Designing a minibinder against ATP synthase subunit delta

How does a small protein cover a greasy surface while satisfying the charged groups around it? That is the problem posed by this largely helical site on ATP synthase subunit delta from Acidobacteriota, where alanine, leucine, isoleucine and methionine lie close to arginine, lysine, aspartate and glutamine.

The target sequence is: MTSLDAKRAGRALFQATQPKGAARATLDSLEQFAALLGQEAELRDALMSVFVPADRKMAAITQVAELLGTAPAARQTLLILAQMRQPAGLFGIIKELKALVNRAERRVDAEITTAVPMSGAQVDRLRDALSQATDQHVTVTTRVDPGIIGGAVTRVGTLVYDGSLARQLARIKEQFVQQG

The starting binder, 72 residues long, is: MTEEEKRERVRKQVQKARAFLKKNPGTTIDEEVVEKAIEFLMDDFEEGDDDSLFAAGLIALVVLQQNKEEEA

In silico complex, binder last:
Amino acid sequence: MTSLDAKRAGRALFQATQPKGAARATLDSLEQFAALLGQEAELRDALMSVFVPADRKMAAITQVAELLGTAPAARQTLLILAQMRQPAGLFGIIKELKALVNRAERRVDAEITTAVPMSGAQVDRLRDALSQATDQHVTVTTRVDPGIIGGAVTRVGTLVYDGSLARQLARIKEQFVQQG
Amino acid sequence: MTEEEKRERVRKQVQKARAFLKKNPGTTIDEEVVEKAIEFLMDDFEEGDDDSLFAAGLIALVVLQQNKEEEA
């Protein structure tokens, strides 16, 4: 499935799950299934193999979905991907569905890349400042990249900020003073 | 492209998706579900690949049909 196909499919899934209020549960189920594929190489390889018939993939998906208690819409999505012989499309669908669910819940993901690990207190302060500045519920994920030259790189939605953490905190503090 | 032309393209792909699903035993897609799926895809229409409309149609049809059956 191309990125265009996955994006349109994810939007359709979001819209179809709205009447039941099931979009978050569907996203969580798909992410849980994707995480399992990362842990279980035999399952991942079987689902991605061109040598495994689609009905066998669907049977495996059904068994795993039963064990995980996968939400009905997520189960149908996985089965459709197997029937289309496009299991890799799962990842593009998750990406689009997550963006739509987060927007509907006024949630934003922030990814912070630093040369050394951040403390929990540093993460909490940055999350709070970002939430205040954006009027969104910000979720922070951290990464460590020793190759990064000075400061941090923060991605908030589609926006990218770089510079030192001190500079970023100062800009957030400046925004807070302007509100005061 | 006119609104009528866009709807006909969407309908064609949704009906193709319905036919694809009917090859599976026990799969039934009601006509009202087809019409609702068409409206969902019209809201997100872009001039583009018919294959993307087909894929989105498959997902919309199965999820909407399941919703309807759970309410019954």

None of these binders has been made or tested, so all structures and binding effects are predictions. Every mutation is in the binder, and each design is built from and compared with the current lead, initially the starting sequence.

Would you keep or drop a design with histidine in place of Asn24, phenylalanine in place of Pro25 and alanine in place of Gly48?

Result: Keep it; predicted binding improves greatly, and it becomes the current lead. In the binder's first helix, Pro25 has no steady partner, whereas Phe25 nestles against target Met58, Leu79, Ile80 and Gln83. His24 retains a hydrogen bond to that glutamine and adds packing, while Ala48, in a loop, only grazes target Arg8.

Elsewhere, binder Asp44 gains packing and a salt bridge with target Arg8, and binder Asp49 no longer sits near the like-charged target Asp5. Binder Leu53 loses its packing against target Arg8, and binder Gln66 its hydrogen bond to target Gln76. Covering a hydrophobic patch with an aromatic ring plausibly helps, but no mutation can be credited alone.

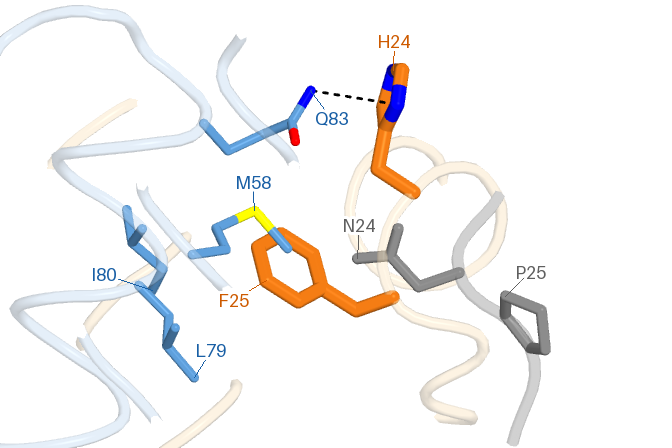
Phenylalanine in place of Pro25 and histidine in place of Asn24 near target Met58, Leu79, Ile80 and Gln83, with the old binder overlaid on the new pose (old side chains gray, new orange, target residues blue). In every panel, a dashed line is a polar contact in that particular model; the text counts only contacts that most of the models share.

Is isoleucine in place of Phe40 a gain or a loss for binding?

Result: Seemingly a gain, as modelled, and this design becomes the current lead. Both side chains reach from the second helix to target Gln15 and Ala16, but isoleucine also meets target Ala12. A compact, branched group may fit this alanine-rich surface more snugly than a flat ring.

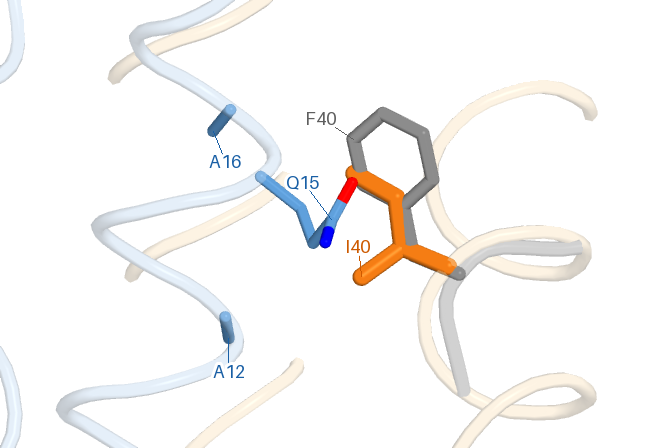
Isoleucine in place of Phe40, beside target Ala12, Gln15 and Ala16.

How would you describe the impact of alanine in place of Asn67?

Result: Negligible, the prediction suggests, so the current lead stands. This third-helix position loses its hydrogen bond to the backbone of target Ala16 but still rests against target Lys20. The bond may earn little, since water can satisfy the same groups.

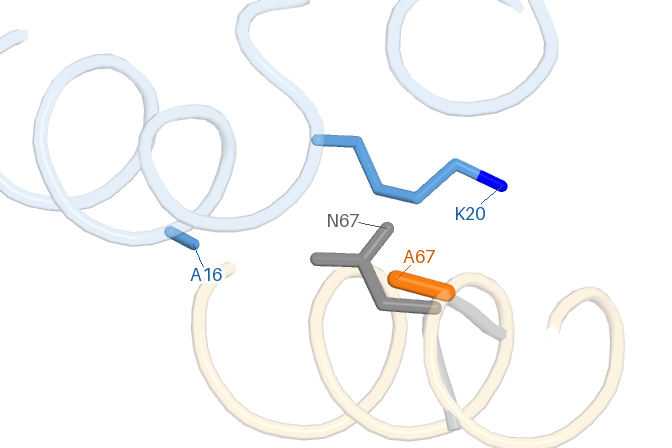
Alanine in place of Asn67, beside target Ala16 and Lys20.

Can you put tyrosine in place of Ala48, histidine in place of Leu58 and asparagine in place of Gln66 without losing binding?

Result: No, predicted binding drops sharply, and the design is discarded. Its placement is too uncertain to reveal new contacts. Binder Leu58, in the third helix, normally covers target Ile80 and Met84, so a polar histidine there is one suspect.

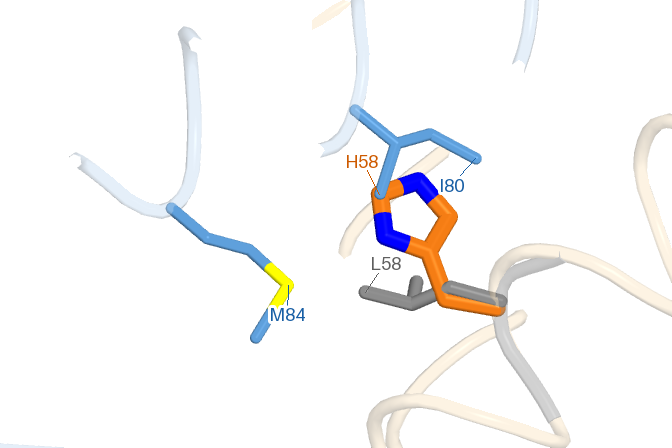
Histidine in place of Leu58, overlaid on the earlier pose near target Ile80 and Met84.

Would you keep or drop glycine in place of Ser52?

Result: Either way; computed binding doesn't shift, and serine stays. Early in the third helix, serine touches target Asp5 and hydrogen-bonds to target Arg8. Glycine instead makes a backbone hydrogen bond to that aspartate, which may offset the loss.

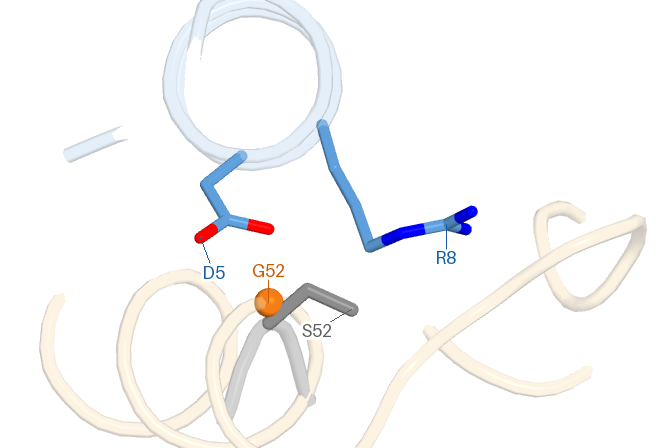
Glycine in place of Ser52, beside target Asp5 and Arg8.

Does binding gain or lose with phenylalanine in place of His24, glutamate in place of Asp51 and methionine in place of Gln66?

Result: Seemingly neither; the prediction is a wash, and none is adopted. Phe24 still leans on target Gln83 but cannot hydrogen-bond to it, and position 51 loses a faint contact with target Thr2. Met66 settles against target Pro72 and Ala73, so small gains and losses may cancel.

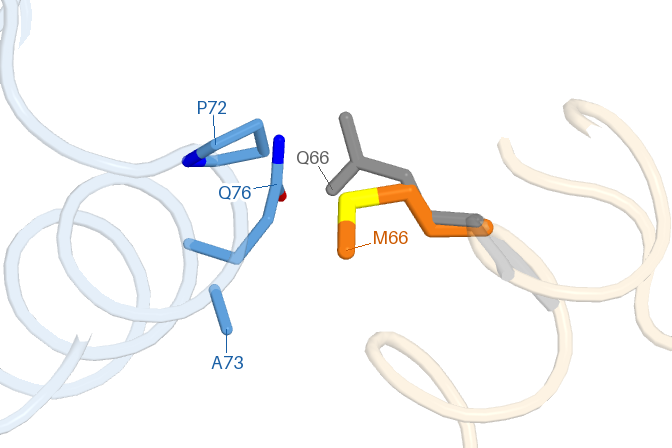
Methionine in place of Gln66, beside target Pro72, Ala73 and Gln76.

What impact would you expect from aspartate in place of Asn67?

Result: Most likely negligible, as computed, so asparagine remains. Aspartate lies against target Lys20 without forming a salt bridge, and the bond to the backbone of target Ala16 disappears. As with alanine, that bond appears dispensable.

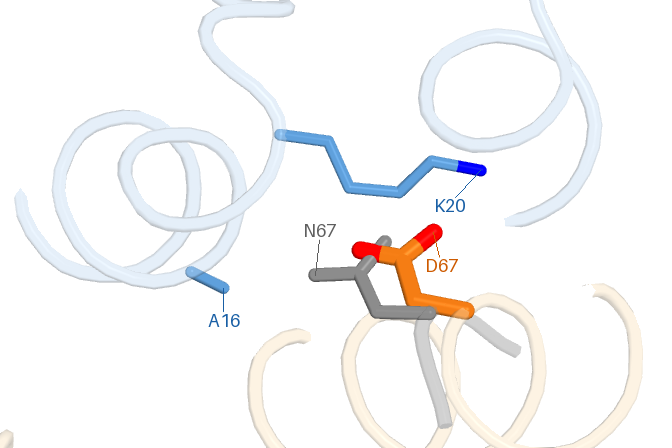
Aspartate in place of Asn67, beside target Ala16 and Lys20.

Can you safely order a design with glutamate in place of His24, isoleucine in place of Asp44 and aspartate in place of Glu70?

Result: No, binding is expected to fall steeply, and the current lead stands. The binder adopts a different pose, in which Glu24 pairs with target Arg171, Asp70 pairs with target Arg103, and Ile44 meets target Arg125 and Leu126. Isoleucine cannot reproduce the loop's salt bridges to target Arg8 and Arg11, which may contribute to the move, though the other mutations could too.

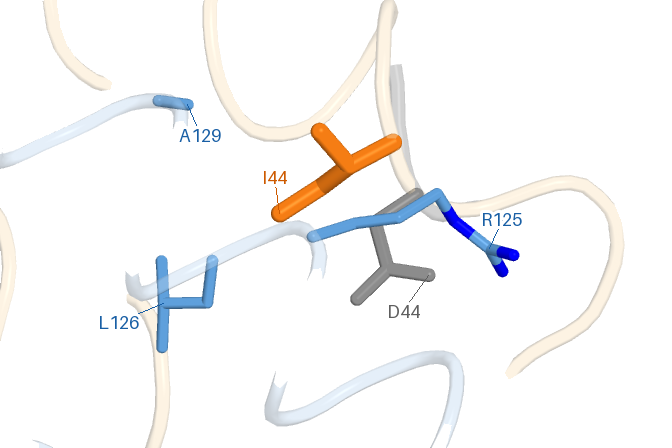
Isoleucine in place of Asp44 near target Arg125, Leu126 and Ala129, with the old binder overlaid on the new pose.

Would you keep or drop isoleucine in place of Phe20, valine in place of Leu58 and arginine in place of Leu64?

Result: Drop them; predicted binding suffers badly, and no reliable arrangement emerges. In the current lead, these positions rest respectively on the target's Gln83, its Ile80 and Met84, and its Ala16. Valine may be too short, or arginine too polar, but the effects cannot be separated.

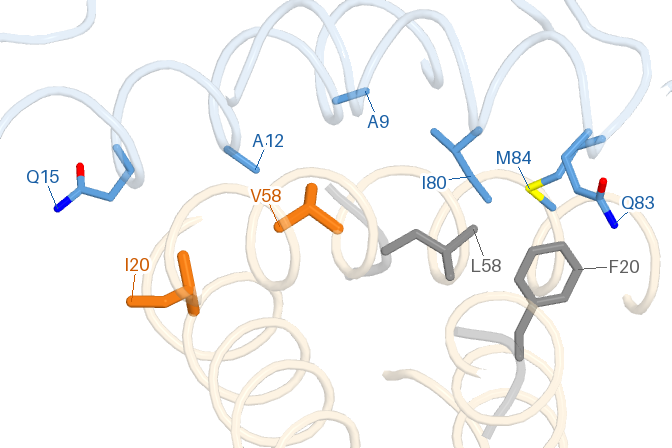
Valine in place of Leu58 and isoleucine in place of Phe20, with target residues including Ile80, Gln83 and Met84.

In your view, is lysine in place of Glu47 a gain or a loss?

Result: Seemingly neither in the model, and glutamate stays. Either loop residue only brushes target Arg8, probably too loosely for the charge reversal to matter.

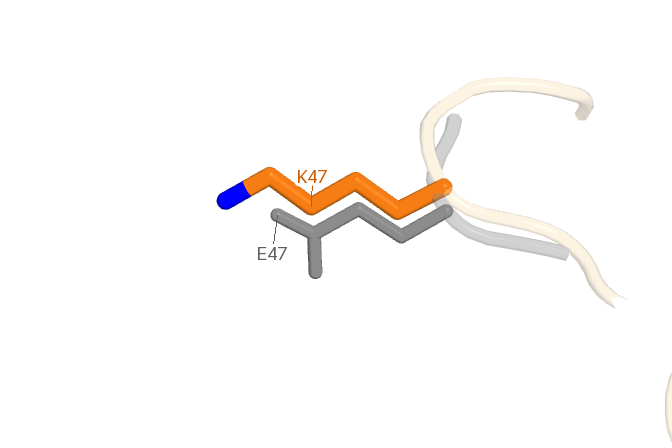
Lysine in place of Glu47, with no target residue near enough to draw.

How would you describe the impact of tyrosine in place of Ala60?

Result: Strongly negative, by prediction, so alanine stays. Alanine, in the third helix, just skims target Ala16. Tyrosine reaches target Ala12 and Gln15, hydrogen-bonding to the latter, but binder Ile40 loses its packing against all three. New contacts from binder Ser52, Ile59 and Glu71 to target Asp5, Ala12 and Lys20, respectively, do not compensate. The ring apparently crowds out the second helix.

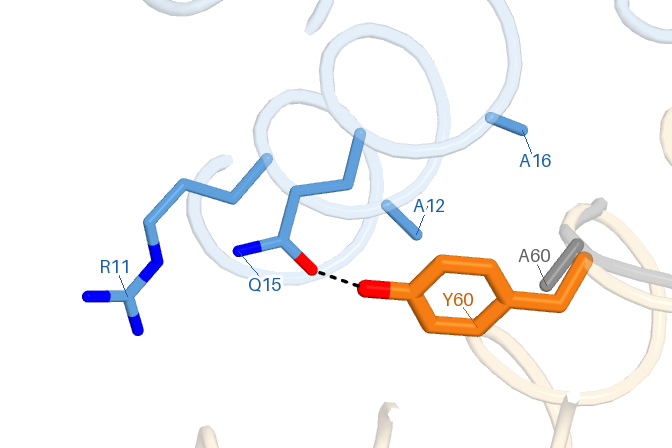
Tyrosine in place of Ala60, beside target Arg11, Ala12, Gln15 and Ala16.

Can you use phenylalanine in place of Glu46, isoleucine in place of Ala56 and methionine in place of Leu58 without losing binding?

Result: No, computed binding is far weaker, and the design is dropped. With no dependable pose, only the old contacts offer clues. Binder Ala56 sits against target Arg8, which also bonds to the backbone of binder Glu46. Extra bulk could disturb that arrangement, or methionine could fit target Ile80 and Met84 less well.

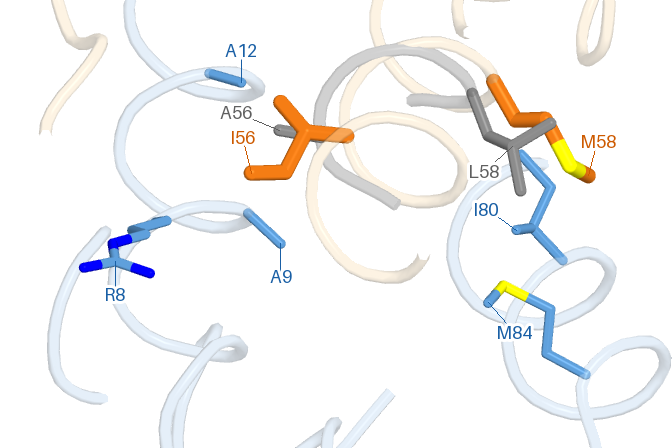
Isoleucine in place of Ala56 and methionine in place of Leu58, with target Arg8, Ala9, Ala12, Ile80 and Met84.

Would you keep or drop asparagine in place of Phe20, lysine in place of Glu46 and isoleucine in place of Gln66?

Result: Either way; predicted binding holds, and the current lead is unchanged. Asn20 largely lets go of target Gln83, while Ile66 gains packing against target Gln76. Lys46 preserves the hydrogen bond to target Arg8, presumably because that bond uses the binder's backbone.

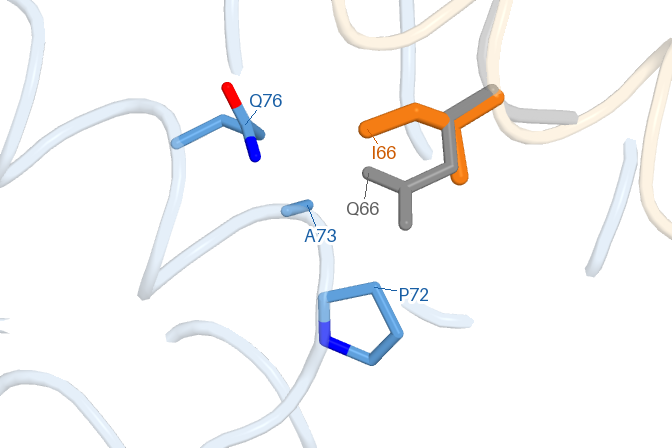
Isoleucine in place of Gln66, beside target Pro72, Ala73 and Gln76.

Is a design with tyrosine in place of Phe25, glutamine in place of Asp51 and phenylalanine in place of Leu58 a gain or a loss?

Result: Seemingly a large loss, as modelled, so it is set aside. The binder cannot be placed with confidence. Its Phe25 and Leu58 normally share target Ile80, and an added hydroxyl or a bulkier side chain might upset that hydrophobic cluster.

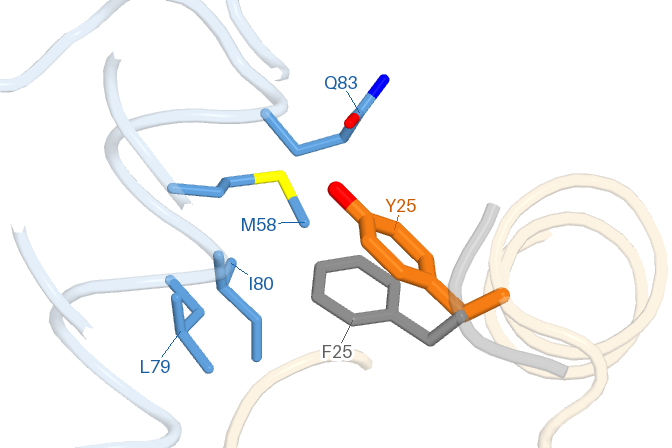
Tyrosine in place of Phe25, overlaid on the earlier pose near target Met58, Leu79, Ile80 and Gln83.

What impact does threonine in place of Leu64 have?

Result: Most likely a negligible one, by prediction, and leucine remains. The shorter third-helix side chain scarcely reaches target Ala16, and binder Glu70 loses its salt bridge to target Lys20. Neither contact seems essential.

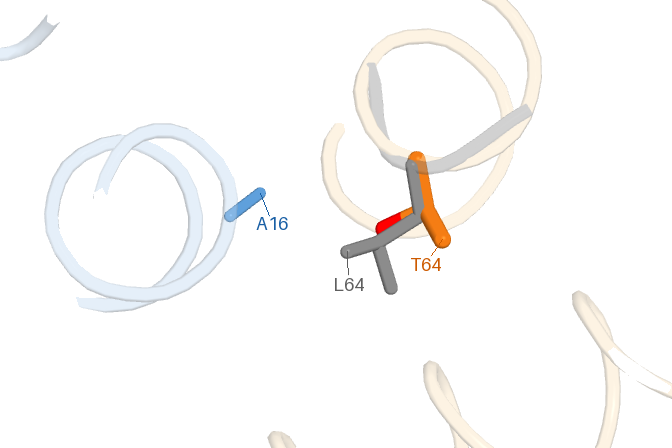
Threonine in place of Leu64, beside target Ala16.

Can you order threonine in place of Ile40, tyrosine in place of Ala48 and glutamine in place of Leu53 without worry?

Result: No, predicted binding falls heavily, and none is kept. No trustworthy pose emerges. Binder Ala48 and Leu53 hardly meet the target, so suspicion falls on replacing the isoleucine that covers target Ala12, Gln15 and Ala16. However, binder Tyr48 also appears in an earlier large loss and may contribute.

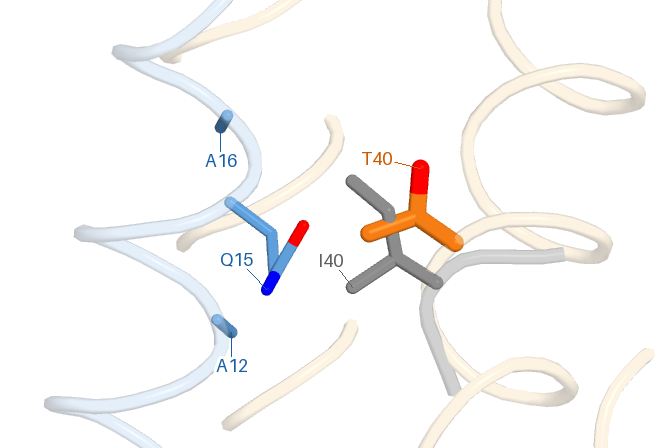
Threonine in place of Ile40, overlaid on the earlier pose near target Ala12, Gln15 and Ala16.

Would you keep or drop proline in place of Ala55, leucine in place of Ala56 and glutamate in place of Leu64?

Result: Drop them; computed binding suffers severely, and the pose is uncertain. The original residues touch target Met84, Arg8 and Ala16, respectively. Proline may distort the third helix, leucine may crowd the arginine, and glutamate brings charge to a nonpolar contact.

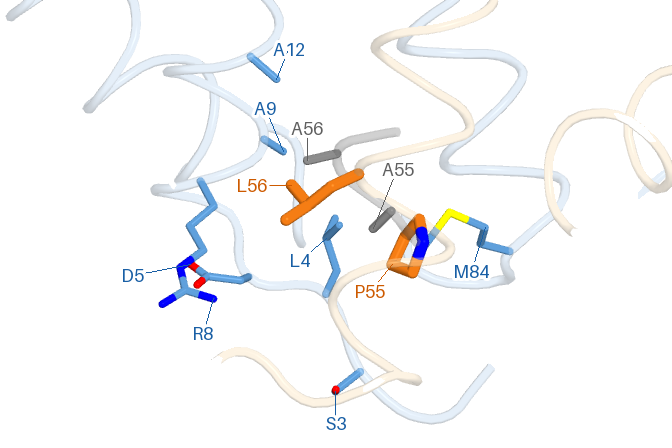
Leucine in place of Ala56 and proline in place of Ala55, with target residues including Asp5, Arg8 and Met84.

Would you call aspartate in place of Glu71 a gain or a loss?

Result: Seemingly a wash in the prediction, so glutamate stays. Aspartate turns a marginal contact with target Lys20 into a salt bridge, but an ion pair at the helix end is probably too exposed to water to add much.

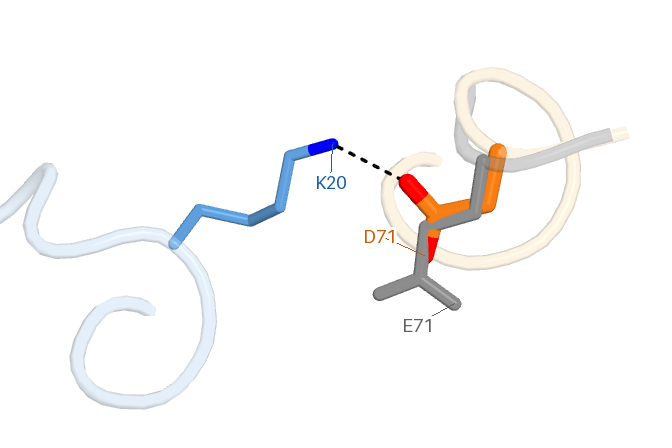
Aspartate in place of Glu71, beside target Lys20.

The best design overall is the second, predicted to bind far better than the start, with a confidently modelled interface. It carries histidine in place of Asn24, phenylalanine in place of Pro25, isoleucine in place of Phe40 and alanine in place of Gly48.

Its sequence is: MTEEEKRERVRKQVQKARAFLKKHFGTTIDEEVVEKAIEILMDDFEEADDDSLFAAGLIALVVLQQNKEEEA

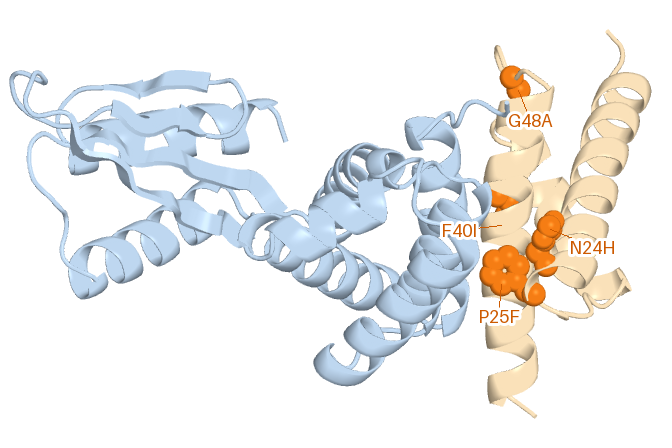
The final complex, with the target pale blue, the binder pale orange and side chains that differ from the start as orange spheres.

The predictions favor a closely fitted hydrophobic center. Binder Phe25 and Leu58 cover the patch around target Ile80, while binder Ile40 lies across target Ala12, Gln15 and Ala16. Binder Ile59, Val62 and Val63, never varied here, complete the surface. Alongside it, an acidic side chain at binder position 44 pairs with target Arg8 and Arg11. Of these choices, only isoleucine at 40 is supported by an isolated mutation.

The predictions also favor a small residue at binder position 60 and, less certainly, at 55 and 56, so bulk or proline there is best avoided. Replacing Leu58 calls for caution: every design that does so fares far worse, though always with other mutations present. Binder positions 47, 52, 67 and 71 tolerate the changes tried, and an extra salt bridge to target Lys20 brings no predicted benefit.